Minibinder mutants against Paenibacillus alvei adenylate kinase

Target, adenylate kinase from Paenibacillus alvei: MKKLLFVGGVHGVGKTHVCESISKKFNIPTYSASSLISSRKKEMFSKNKRVSDIDHNQDLLIDALSQLGLEENYYLLEGHFCLLNKVGEITRVPKETFFKLSPEVIIVLTDRVEAISHRLKNRDDTHYDLVFLDEFQHEEISYAKEIAELLKIPYYEYNYTVSKGLFEKQIGDHLNK

Starting design, a 70-residue minibinder: MTLEEMYEALLDYGFSDGSARYLVWVARRYGEEKFVELLREHSGNRENPEENARRLYRIFEEALAEAERR

The site comprised two stretches of the target: strand and loop from Leu84 to Ile90, and loop and helix from Thr126 to Glu135. The binder's helix 2 lay across both, with Trp25 bridging them, while helix 1 touched the first and helix 4 the second. All structures and outcomes here were computed rather than measured, with each mutation's effect inferred from the modelled interface. Every mutant was compared with its parent, the best design up to that point.

For p.Glu8Leu/p.Asp17Glu/p.Arg21Tyr/p.Tyr57Leu, the predicted effect on binding was unfavorable. In helix 2, Tyr21 still lay against target Leu84, Asn85 and Lys86 but lacked the arginine's hydrogen bond to the Leu84 backbone. In helix 4, leucine gave up the tyrosine's bond to the target His127 backbone and only grazed Asp125 and Thr126. Binder positions 8 and 17 made no steady contact. Either missing bond could have explained the decline.

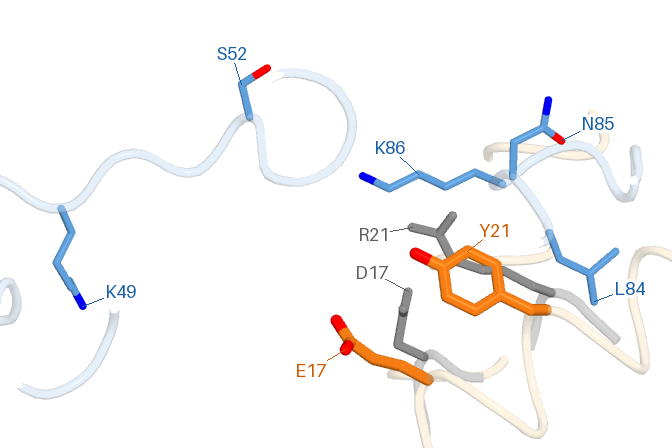
Close-up of p.Arg21Tyr and p.Asp17Glu with target Lys49, Ser52 and Leu84 to Lys86, showing old side chains in gray, new ones in orange and target residues in blue. Throughout, dashed lines are the polar contacts of just the one model drawn; some don't hold up in repeat predictions, and the text doesn't count them.

With p.Asp17Glu alone, predicted affinity was essentially unaltered. Neither acid held a contact from this helix 2 position, although binder Arg21 stopped resting on target Lys86. This suggested that the previous decline came from the other mutations. The starting design remained the parent.

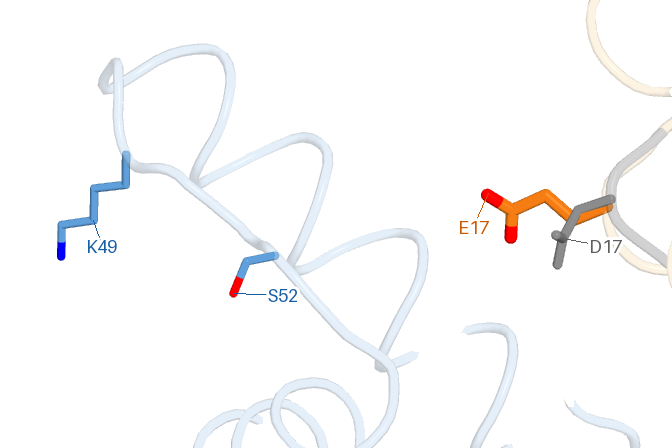
Close-up of p.Asp17Glu with target Lys49 and Ser52.

On introducing p.Glu68Lys, affinity was expected to increase. The glutamate, near the end of helix 4, had placed a negative charge beside target Asp129, whereas lysine formed a salt bridge with it. Exchanging repulsion for attraction was the likely reason for the gain, and this mutant became the parent.

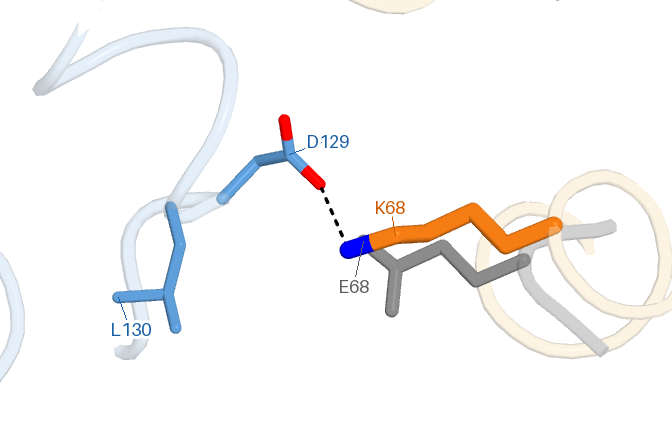
Close-up of p.Glu68Lys with target Asp129 and Leu130.

The mutation p.Val26Ile was a probable wash in the model. Valine in helix 2 had no lasting contact, while the slightly longer isoleucine reached target Asp129. Nonpolar contact with a charged residue apparently added little, and the mutation was not kept.

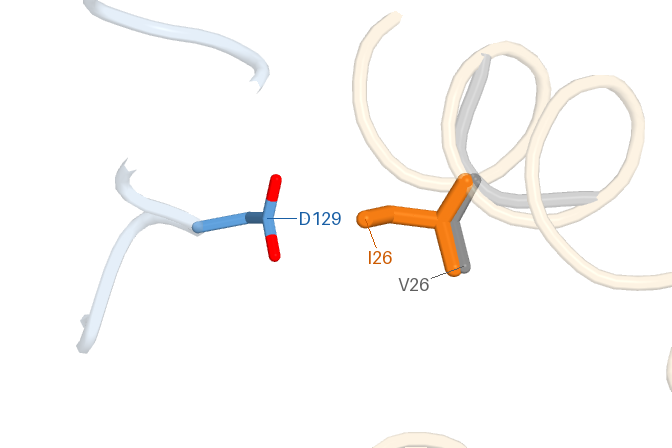
Close-up of p.Val26Ile with target Asp129.

The p.Val24Thr/p.Glu61Asn/p.Ala65Glu mutant was predicted to bind about as well as the parent. Threonine, similar in shape to valine, preserved the helix 2 contact with target Val87 and Gly88. In helix 4, Asn61 settled against target His127, which glutamate had only brushed. However, Glu65 put a like charge near target Asp129, where alanine had made no contact, and binder Tyr22 lost its packing there. Gains and losses may have cancelled; the parent stayed.

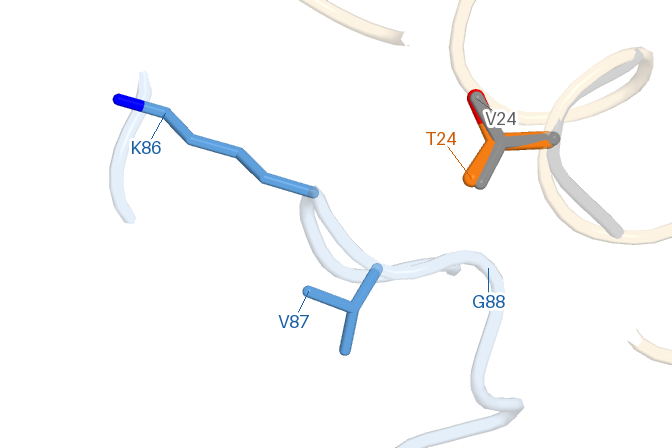
Close-up of p.Val24Thr with target Lys86, Val87 and Gly88.

In the predictions, p.Leu3Glu/p.Glu4Asp/p.Tyr7Ile/p.Lys68Arg appeared to compromise binding severely. In helix 1, Glu3 set a charge against hydrophobic target Val87 where leucine had sat, and Ile7 scarcely reached target Lys86, on which tyrosine had rested. Position 4 stayed marginal. Arg68 retained the salt bridge to target Asp129 and added packing, so helix 1 seemed the likelier source of the loss, though no mutation was isolated.

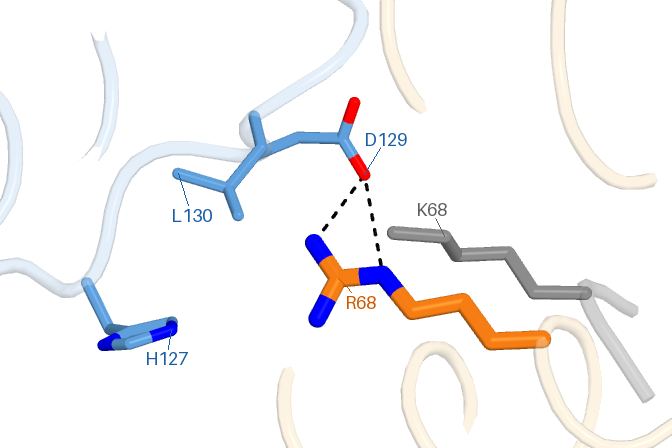
Close-up of p.Lys68Arg with target His127, Asp129 and Leu130.

For p.Phe15Gln/p.Glu61Asn/p.Ala65Glu, the computed effect was favorable. As before, Asn61 lay against target His127, Glu65 sat near the like charge of target Asp129, and binder Tyr22 lost its packing on that aspartate. Loop position 15 had no steady contact as either residue. The helix 4 pair had earlier been neutral in company with Thr24, which hinted at an indirect role for Gln15, but the contacts did not explain the gain. All three mutations were carried forward.

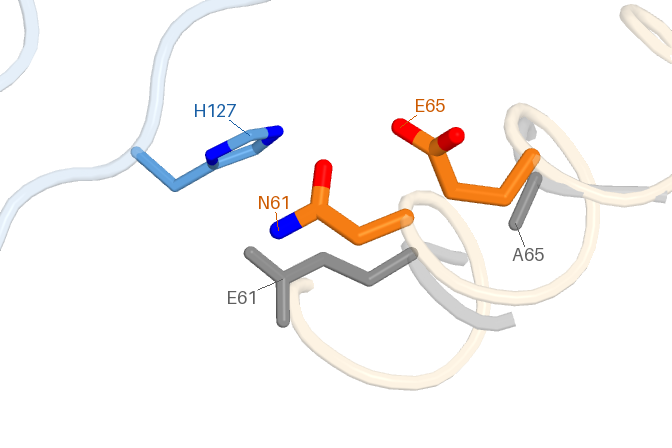
Close-up of p.Glu61Asn and p.Ala65Glu with target His127.

With p.Glu4Tyr/p.Glu8Met/p.Val24Met/p.Tyr57Lys, predicted affinity was compromised. Met8 removed a salt bridge that Glu8 made to target Arg50 in this parent, and Met24 touched target Val87 but no longer Gly88. Lys57 traded the hydrogen bond to the target His127 backbone for one to Thr126. Position 4 remained peripheral, and binder Arg21 came near the like charge of target Lys86. Several of these changes could have contributed, and the mutant was dropped.

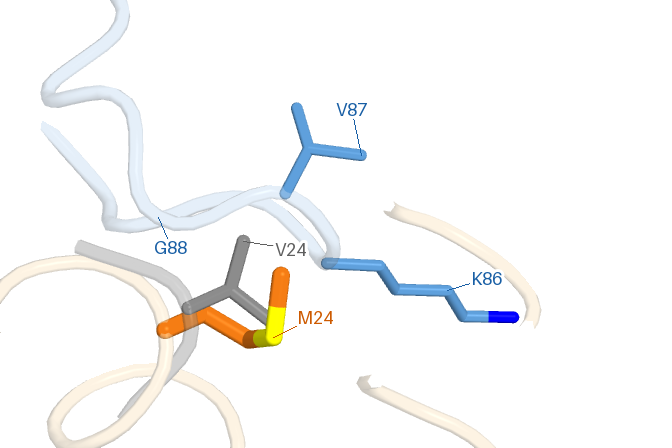
Close-up of p.Val24Met with target Lys86, Val87 and Gly88.

On introducing p.Val24Thr/p.Val26Ile/p.Gly44Arg/p.Leu64Ala, affinity was expected to rise. Thr24 kept valine's contacts with target Val87 and Gly88, and Ile26 again reached target Asp129. In helix 4, shrinking Leu64 to alanine largely withdrew it from that aspartate, while binder Tyr22 regained its packing there. Arg44, in a loop, held no target contact, and binder Arg21 again approached the charge of target Lys86. Less crowding around Asp129 may have helped, but no single mutation could be credited. This mutant became the parent.

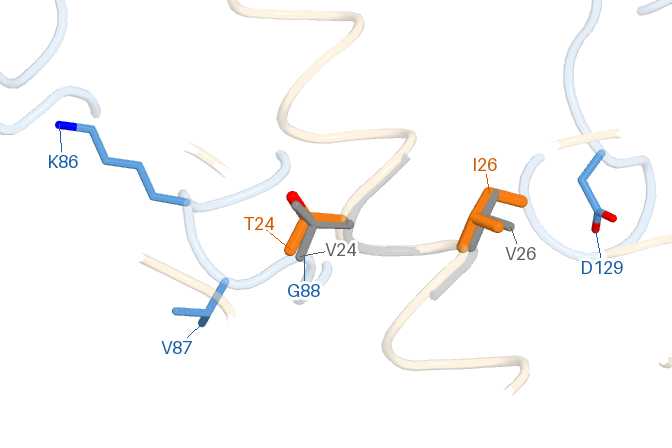
Close-up of p.Val24Thr and p.Val26Ile with target Lys86, Val87, Gly88 and Asp129.

The mutation p.Ala64Tyr was a probable impairment in the model. Where alanine had hardly touched the target, tyrosine lay on Asp129 and hydrogen-bonded to its backbone and to His127. Binder Glu65 also gained a bond to His127. Yet binder Tyr22 and Ile26 both lost their packing on Asp129, suggesting that the bulky ring displaced contacts worth more than those it added. Alanine was retained.

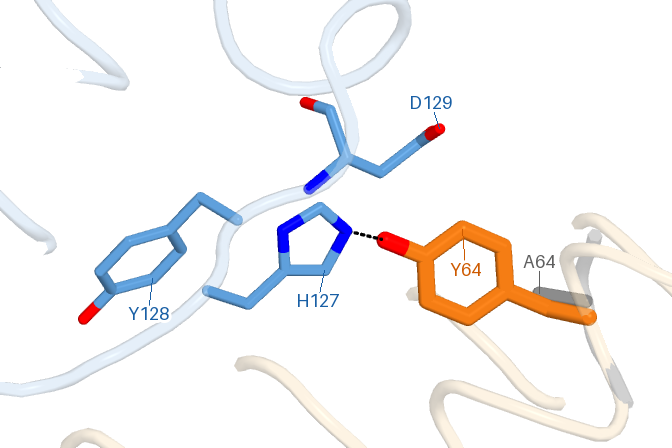
Close-up of p.Ala64Tyr with target His127, Tyr128 and Asp129.

The p.Tyr57Asn mutant was predicted to be a weaker binder than the parent. Asparagine only skimmed target Thr126 and His127, and the hydrogen bond to the His127 backbone disappeared. As a lone mutation, it gave direct evidence for Tyr57, whose length probably let it reach a backbone that the short amide could not.

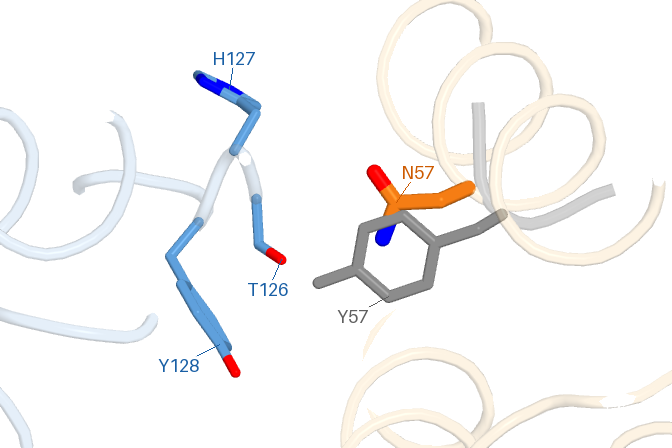
Close-up of p.Tyr57Asn with target Thr126, His127 and Tyr128.

In the predictions, p.Tyr22His/p.Arg28Met/p.Tyr57Leu appeared to weaken binding sharply. His22 kept contact with target Tyr128 and Phe132 and the bond to the Asp129 backbone, but no longer packed against Asp129. Met28, in helix 2, still touched target Glu89 but could form neither arginine's salt bridge to it nor its hydrogen bond to the Val87 backbone. Leu57 rested on target Thr126 without bonding to His127. Losing polar anchors on both stretches plausibly accounted for the size of the drop.

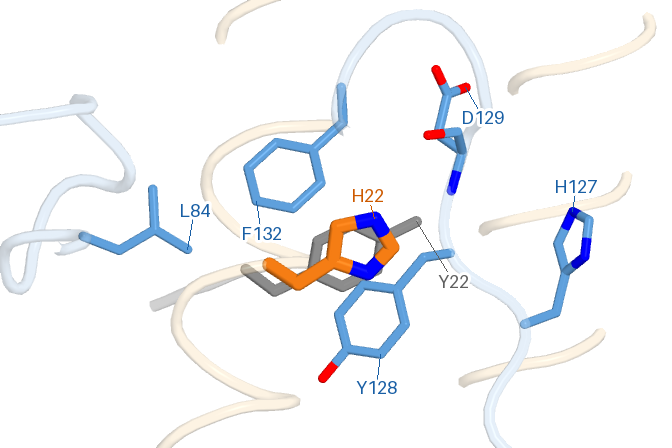
Close-up of p.Tyr22His with target Leu84, His127, Tyr128, Asp129 and Phe132.

For p.Asp12Ile/p.Tyr22Arg/p.Glu65Met, the modelled effect was unfavorable. Arg22 lay against target Leu84 and Tyr128 and hydrogen-bonded to the latter, but abandoned Phe132 and Asp129. Binder Ile26 and Tyr30 also lost their packing on Asp129. Met65 removed the like charge near that aspartate, and position 12 in helix 1 stayed clear of the target. Any electrostatic relief was seemingly outweighed by the lost packing, and the parent stayed.

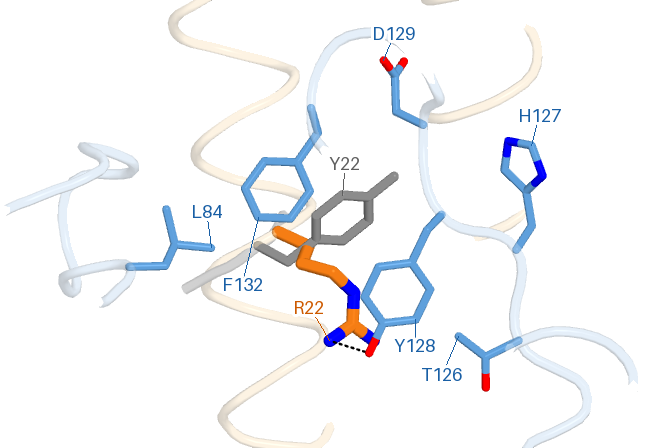
Close-up of p.Tyr22Arg with target Leu84, Thr126 to Asp129 and Phe132.

With p.Leu11His, predicted affinity was about unaltered. Neither side chain made steady contact from this helix 1 position, which fitted the neutral result. Leucine was kept.

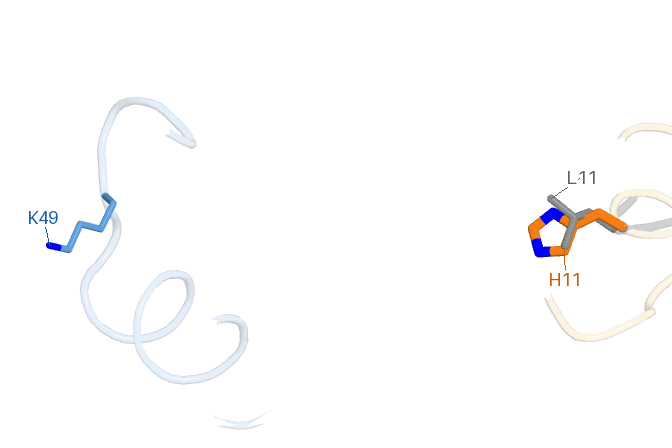
Close-up of p.Leu11His with target Lys49.

On introducing p.Tyr7Asp/p.Glu8Tyr/p.Tyr22Met/p.Tyr57Gln, affinity was expected to fall steeply. The mutant could not be placed reliably on the target, so its contacts were unknown. It lacked three tyrosines that had engaged the target in the parent: Tyr7 at Lys86, Tyr22 at Tyr128, Asp129 and Phe132, and Tyr57 at His127. Glu8 had no steady contact in this parent. Removing those rings together probably left too little to fix the binder's position.

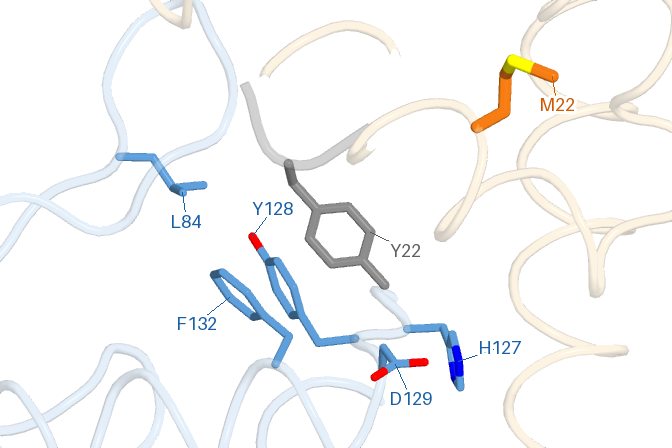
Close-up of p.Tyr22Met, with the mutant laid onto the parent's pose, beside target Leu84, His127, Tyr128, Asp129 and Phe132.

The best design overall carried p.Phe15Gln/p.Val24Thr/p.Val26Ile/p.Gly44Arg/p.Glu61Asn/p.Leu64Ala/p.Ala65Glu/p.Glu68Lys. It had a confidently modelled interface and was predicted to bind far better than the starting design.

Final design: MTLEEMYEALLDYGQSDGSARYLTWIARRYGEEKFVELLREHSRNRENPEENARRLYRIFNEAAEEAKRR

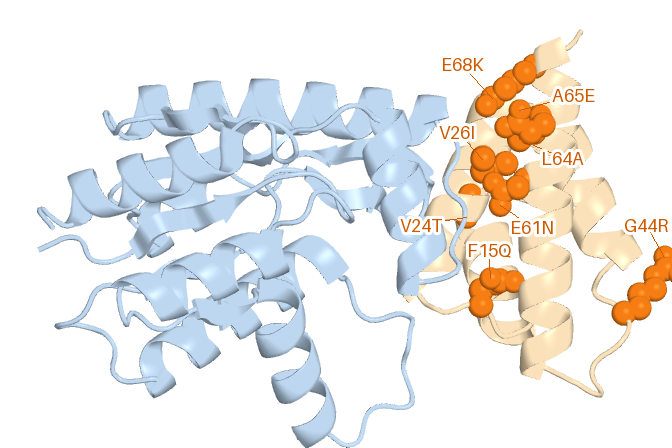
The final complex, with the target in pale blue, the binder in pale orange and side chains that differ from the start as orange spheres.

Overall, the predictions favored an aromatic core on helix 2 with positive charges facing the target's acids. Binder Trp25 spanned target Leu84, Gly88, Asp129, Val131 and Phe132, while Tyr30 hydrogen-bonded to Asp129 and Arg29 paired with Glu135; none of these three was mutated. Single mutations supported lysine at binder position 68 for target Asp129, tyrosine at 57 for the His127 backbone, and alanine over tyrosine at 64. Evidence from combined mutations favored keeping binder Tyr22 against target Tyr128 and Phe132, Arg21 at the Leu84 backbone, Arg28 at Glu89, Leu3 on Val87 and Tyr7 on Lys86, with compact valine or threonine at 24. Binder positions 11, 17 and 26 tolerated the substitutions tried. The predictions argued against an acid at 68, although one at 65 was tolerated, against stripping out the interface tyrosines, and against bulk that pushed helix 2 side chains off target Asp129.